The binder covers a patch of Sulfitobacter succinate dehydrogenase made up of a short, proline-containing loop, the largely hydrophobic faces of nearby helices, and the C-terminal end of the chain shown, which may be just one domain of the protein.

Target sequence: MIRACLFTAIVALSACAEVQTAADKTGRKAATSAVTEVIAINFPQVPKPLIETFTGCIIDNAAAVEVRELAKASIVGVDDDTVAVVRNVMSRPATQTCLRDRALTSL

Starting design, a 73-residue minibinder: NQQQILQQFFNIFLGFAMQEGPSEAALNAFEQRFEAFIAAVEADDDDDEERRRLIRRLRRFFRRVVRDFRRRQ

Modelled complex:
Amino acid sequence: MIRACLFTAIVALSACAEVQTAADKTGRKAATSAVTEVIAINFPQVPKPLIETFTGCIIDNAAAVEVRELAKASIVGVDDDTVAVVRNVMSRPATQTCLRDRALTSL
Amino acid sequence: NQQQILQQFFNIFLGFAMQEGPSEAALNAFEQRFEAFIAAVEADDDDDEERRRLIRRLRRFFRRVVRDFRRRQ
């Protein structure tokens, strides 16, 4: 009986953590779609093989509020504000370091 | 060394890559900076097969960037 109650509590805790992780993953997937579109259209000098790398580095270095804005844009549509968010994140030193580290392995 | 060459090249590429809606003039400036960079690397006394292979990879990457940009114009 005590073992069954303990297993139930562990499963409930894991389920809460997995729900939170799934919501974060869903938000990042949506933001990825918006950023990919922004780069493909507004930054044509980024070669197609690097679009995924640029997108990943941008998402990884965006603030939580920026990721939510990008995720919203994937649903309501990319606009000039969305492009401005991507440009701001892409200009950050941490994003540029991410790009240098990841893109250099593919050259 | 090779890592330093890659980092310097990537800084040149990032200067071009981060422009929103870049012009043909921006592409020409990138090309001029790339060729000047390659000339500087080739002028170094440390000519070996590893460096020559790196230069060939950088030229291939550069041609890919130019090709993709012109296709989307």

The binder's first helix runs from target L104 and R100 across F54 to Q45. The loop after it lies near target N42, F43 and R87, and the third helix follows target P44 through P49 while also reaching L107. All structures here are computed models, and the effects on binding are predicted from them rather than measured.

## Variant 1: F16→Q

With F16→Q, binding is expected to decrease relative to the starting design. F16, late in the first helix, rests against target Q45 and hydrogen-bonds to it through the backbone. Glutamine only grazes Q45, and the backbone bonds from binder A17 and Q19 to that residue disappear too. The ring may help hold this stretch in position around Q45, so that losing a nonpolar side chain costs polar contacts. F16 stays.

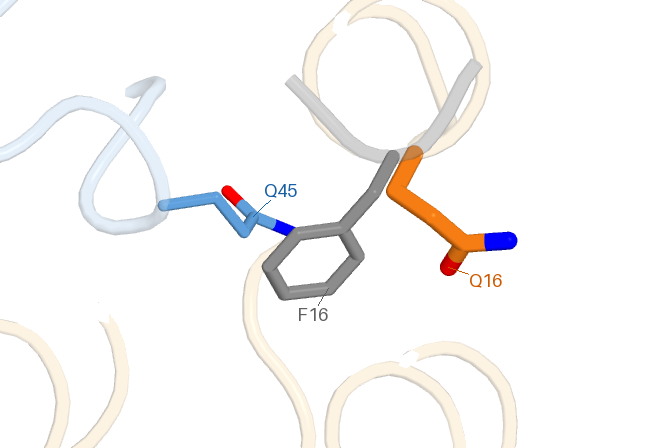
F16→Q beside target Q45, with the old side chain in gray, the new one in orange and the target in blue. Here and below, any dashes link polar atoms that lie close in one sampled model; the text counts only contacts that most of the models share.

## Variant 2: L58→R, R64→E

This variant adds L58→R and R64→E to the starting design, and it is predicted to be much the weaker binder. Both sit in the third helix, where L58 brushes target L107 and R64 leans on target P49. The variant cannot be placed reliably on the target, so there are no new contacts to explain the drop or to divide the blame. Neither mutation is kept.

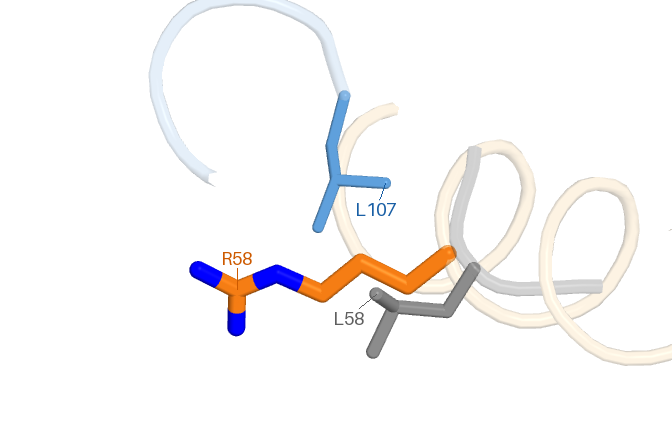
L58→R near target L107, with the variant laid onto the earlier design's pose.

## Variant 3: R72→L

R72→L gives a worse predicted binder. At the end of the third helix, R72 hydrogen-bonds to the backbone of target A40, P44 and V46. Leucine still touches P44, but its side chain cannot make those bonds. Binder R71 also ends up near the like-charged target K48, and binder F9 loses target L107, so the cost may extend beyond position 72. The starting design remains the current lead.

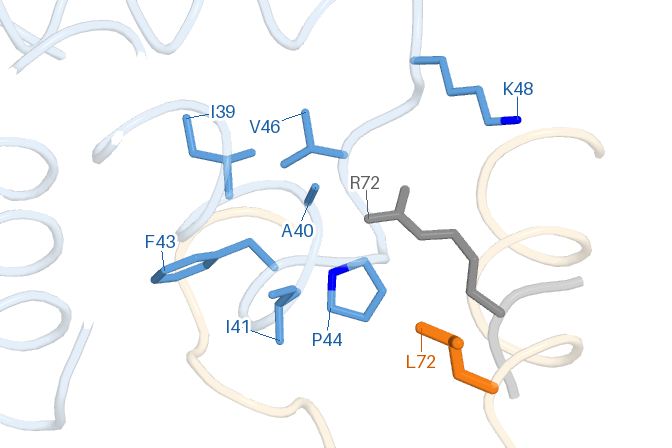
R72→L with target A40, P44, V46 and K48.

## Variant 4: N11→D, F16→S, E20→F

Compared with the current lead, the N11→D, F16→S, E20→F variant is predicted to bind worse. D11 gains a salt bridge from the first helix to target R100. In the loop, however, F20 gives up glutamate's salt bridge to target R87 and its contacts with F43 and V83. S16 hardly reaches target Q45, and binder A17 and Q19 again lose their bonds to it. This echoes F16→Q, although no mutation is isolated here. All three are dropped.

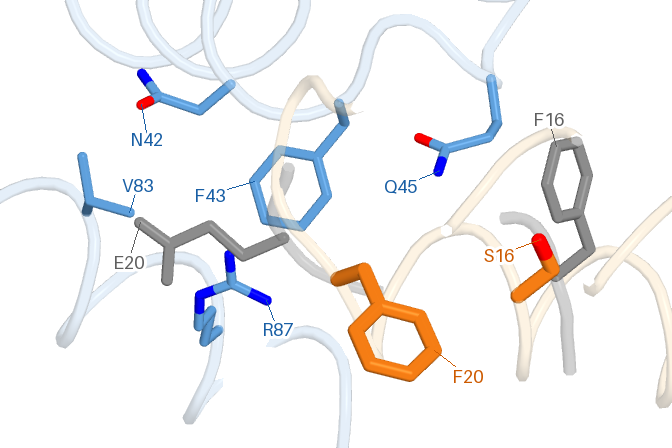
E20→F and F16→S with target F43, Q45, V83 and R87.

## Variant 5: R57→M

With R57→M, the modelled complex seems more loosely bound. R57 reaches from the third helix to hydrogen-bond with the backbone of L107, the target's last residue. Methionine has no side-chain donor and finds no lasting contact. Binder F9 also comes off target L107, and binder F61 off target P47, suggesting that arginine steadies this edge of the interface. R57 is retained.

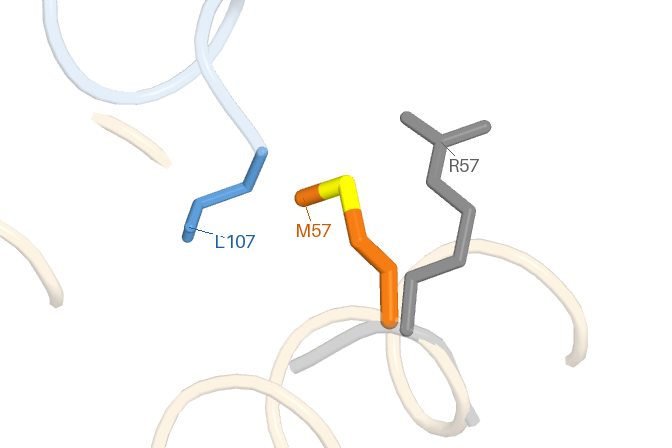
R57→M beside target L107.

## Variant 6: D68→E

The predicted verdict on D68→E is a greatly improved binder. In the third helix, D68 already hydrogen-bonds to the backbone of target K48. Glutamate keeps that bond and also lies against target P47 and K48, while binder E20 settles against target R87. The charge is unchanged, so the likely benefit is reach: an extra methylene lets the side chain cover some surface on its way to the bond. This becomes the current lead.

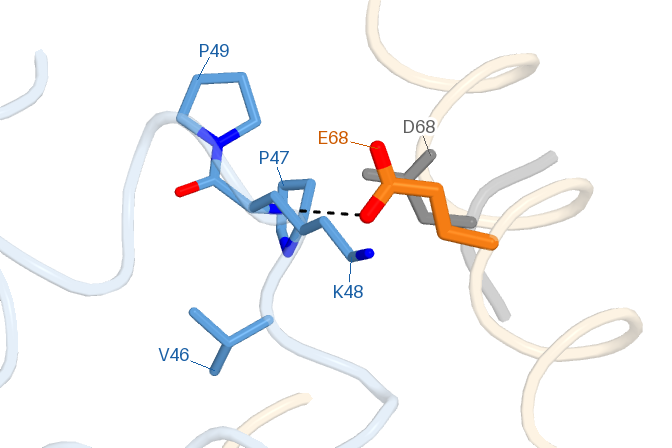
D68→E with target V46, P47, K48 and P49.

## Variant 7: F13→Y, E20→V

Once F13→Y and E20→V are added, binding is expected to increase. In the first helix, F13 contacts target P47, L50 and F54, whereas Y13 hydrogen-bonds to the backbone of target Q45, presumably through its hydroxyl. V20 trades the salt bridge with target R87 for nonpolar contact with F43, V83 and R87, and neighbouring binder G21 picks up a backbone bond to target N42. Either mutation could drive the gain, and both are carried forward.

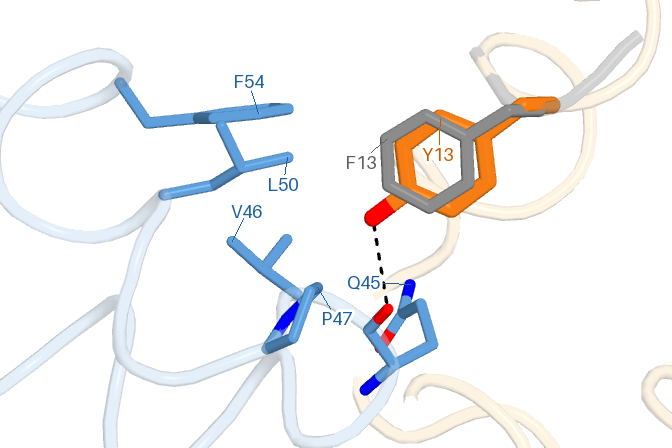
F13→Y with target Q45, P47, L50 and F54.

## Variant 8: F16→S, P22→T, R64→L

Built from the current lead, the F16→S, P22→T, R64→L variant is by far the weaker binder in the prediction. S16 hydrogen-bonds to target Q45 but lacks the ring's packing, and binder Q19 loses its bond there. In the loop, T22 touches target P44 as well as Q45, while position 64 shifts from target P49 to P47. Replacing F16 again accompanies a loss, but the other mutations may add to its size. None is kept.

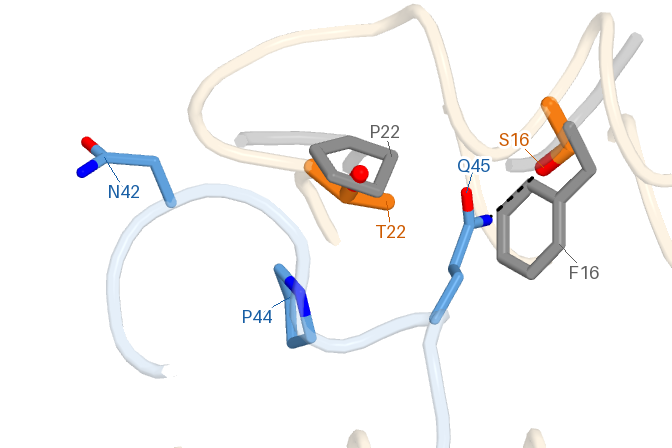
P22→T and F16→S with target N42, P44 and Q45.

## Variant 9: P22→V, R72→Y

P22→V with R72→Y makes a far worse predicted binder. Y72 exchanges arginine's bonds to the backbone of target A40, P44 and V46 for a bond and packing at I41. V22 still touches target Q45, but adjacent binder G21 loses its bond to target N42. Removing proline's constraint may disturb the binder loop, though that cannot be separated from the tyrosine's effect. The current lead stands.

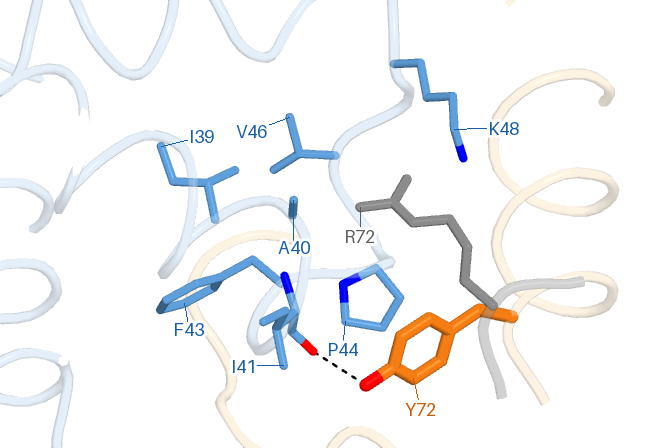
R72→Y with target A40, I41, P44 and V46.

## Variant 10: Q3→L, F10→E, G21→N

Set against the current lead, Q3→L, F10→E and G21→N together give better computed binding. N21 keeps glycine's backbone bond to target N42 and adds side-chain hydrogen bonding and packing there. In the first helix, E10 lets go of target L99 and A103 but stays against R100 and L104. Binder L14 now reaches both of those, and binder Y13 reaches L104. Position 3 has no persistent contact before or after. The N42 contacts are a plausible explanation, but nothing isolates them. All three mutations enter the current lead.

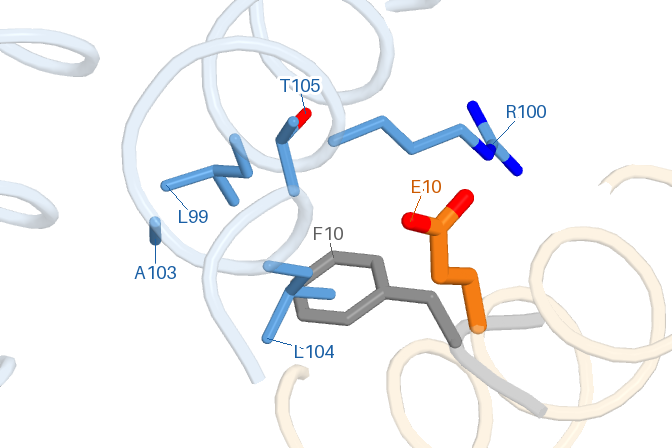
F10→E with target L99, R100, A103 and L104.

## Variant 11: E10→D, Y13→L

With E10→D and Y13→L, the modelled complex seems much more loosely bound. D10 keeps the contacts with target R100 and L104. L13, though, loses both tyrosine's bond to target Q45 and its contact with L104, and binder F61 and R64 come away from target P47. That makes the missing tyrosine the likelier cause, without clearing the shorter acid. Both mutations are discarded.

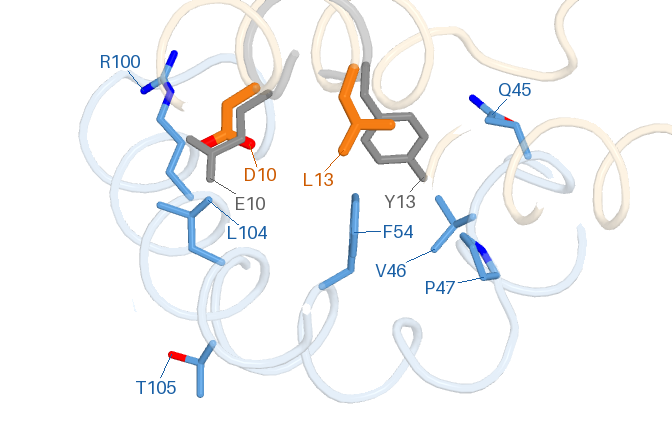
E10→D and Y13→L with target Q45, P47, R100 and L104.

## Variant 12: E10→M, R71→A

For E10→M with R71→A, the predicted verdict is an equivalent binder. M10 touches target R100 and A103 in place of R100 and L104, and binder Y13 and L14 shift from target L104 to F54. In the third helix, A71 removes a positive charge near target K48. That might be expected to help, so either the effects are small or they cancel. The current lead is unchanged.

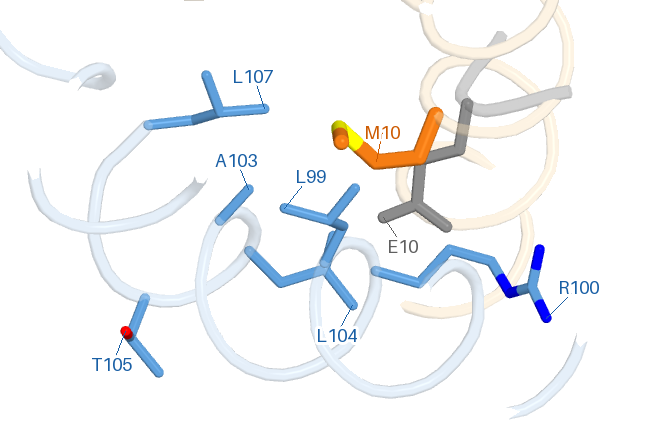
E10→M with target R100, A103 and L104.

## Variant 13: R72→F

After R72→F, binding is expected to stay level with the current lead. Phenylalanine gives up the bonds to the backbone of target A40 and V46 and lies against I41 and P44. Those bonds appear dispensable in this design, perhaps because other contacts compensate. The earlier leucine sits in a different background, so the two results are not a direct comparison of side chains. R72 stays.

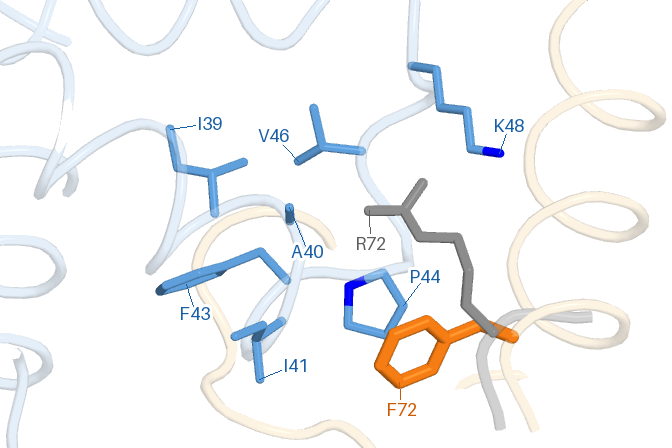
R72→F with target A40, I41, P44 and V46.

## Variant 14: L58→I

Made from the current lead, L58→I is predicted to bind neither more strongly nor more weakly. Leucine only skims target L107, and isoleucine has no consistent contact. Elsewhere, binder L6 and F61 gain contacts near the target's C-terminus while binder P22 loses target P44. A conservative swap at the rim plausibly has little to gain or lose, and it is not adopted.

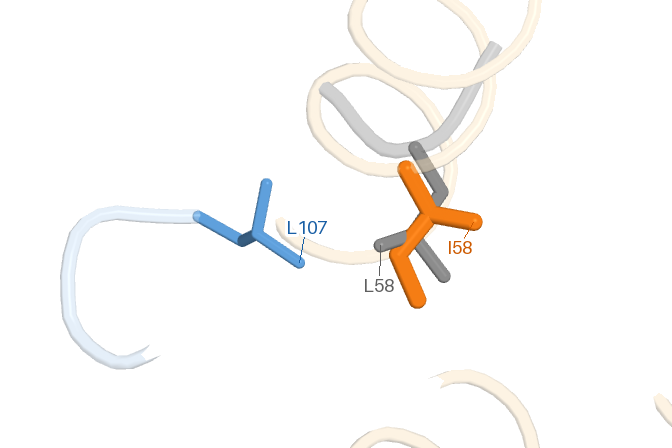
L58→I near target L107.

## Variant 15: V20→M

V20→M yields a worse binder in the prediction. Valine fits against target F43, V83 and R87. Methionine keeps F43 and V83 but touches N42 instead of R87, and contact with target Q96 passes from binder L14 to M18. Hydrophobicity alone seems insufficient here, and a compact, branched side chain may fit better than a long, flexible one. V20 is retained.

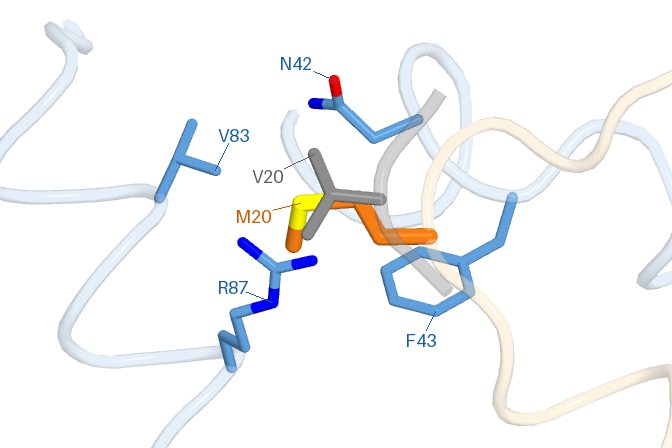
V20→M with target N42, F43, V83 and R87.

## Variant 16: L6→N, A17→I

Weighed against the current lead, L6→N with A17→I has worse computed binding. Both lie in the first helix, where position 6 makes only glancing contact either way. I17 keeps alanine's backbone bond to target Q45 and its contact with F54, and adds packing against Q45 and M90, while binder L14 loses target Q96. The contacts do not readily explain the decline. Crowding at 17 or asparagine's low helix propensity could contribute. Neither mutation is kept.

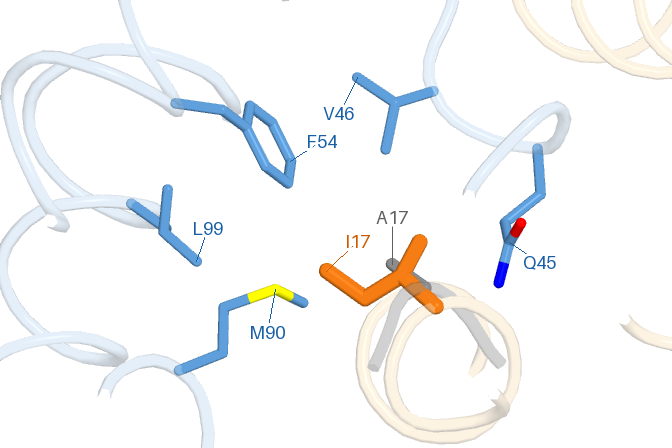
A17→I with target Q45, F54 and M90.

## Variant 17: R72→E

With R72→E, the modelled complex seems just as tightly bound. Glutamate loses the bonds to the backbone of target A40 and V46, stays against P44, and forms a salt bridge with K48. As with phenylalanine, one interaction may substitute for another, here even with the charge reversed. The current lead keeps R72.

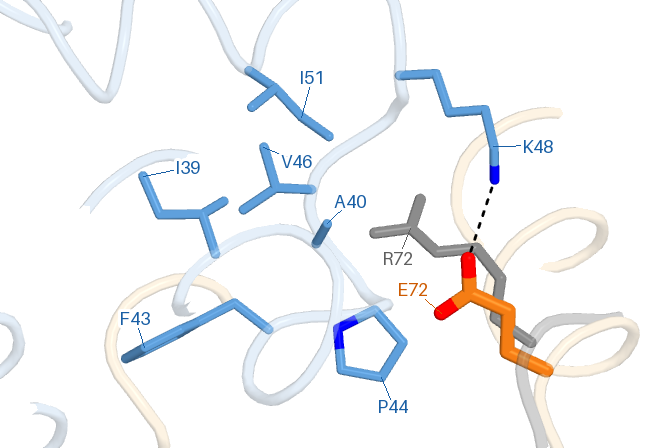
R72→E with target A40, P44, V46 and K48.

## Variant 18: P22→A, F69→Y

The prediction for P22→A with F69→Y is an equivalent binder. Proline's contacts with target P44 and Q45 shrink to a light touch on Q45. In the third helix, Y69 covers target P44 and Q45 just as phenylalanine does. Proline therefore seems replaceable, at least in this pairing, which cautions against blaming its removal alone for the earlier large losses. Neither mutation is carried forward.

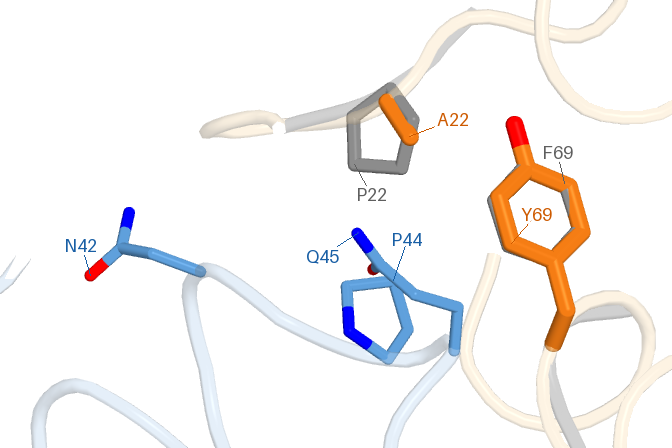
F69→Y and P22→A with target N42, P44 and Q45.

## The resulting design

The best design overall is variant 10, which carries Q3→L, F10→E, F13→Y, E20→V, G21→N and D68→E. It is predicted to bind far better than the start, and its interface is modelled with confidence.

Final sequence: NQLQILQQFENIYLGFAMQVNPSEAALNAFEQRFEAFIAAVEADDDDDEERRRLIRRLRRFFRRVVREFRRRQ

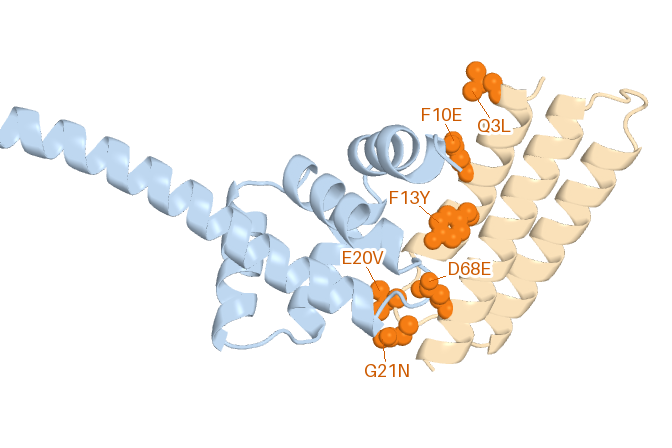
The whole final complex, with the target in pale blue, the binder in pale orange and side chains that differ from the start as orange spheres.

## What this target wants

The predictions favor a binder that grips the target's N42 to K48 stretch with both helices and its loop. Around target Q45, that means a phenylalanine ring at binder position 16, a hydrogen-bonding tyrosine at 13, and backbone bonds from 16, 17 and 19. At 68 they favor glutamate, long enough to lie along target P47 and K48 while bonding to the backbone. It is the only gain traced to a single mutation.

In the binder loop, they favor a compact valine at 20 against target F43, V83 and R87. Asparagine at 21 suits target N42, although it, like V20 and Y13, arrives alongside other mutations. Arginine at binder position 57 ties down target L107.

The changes to avoid are small or polar replacements for binder F16, methionine at 20 or 57 and, on evidence from combined mutations only, leucine at 13 and the pairs L58→R with R64→E, P22→V with R72→Y, and L6→N with A17→I. Position 72 depends on context: leucine lowers predicted binding in the starting design, while the final design accepts arginine, phenylalanine or glutamate about equally.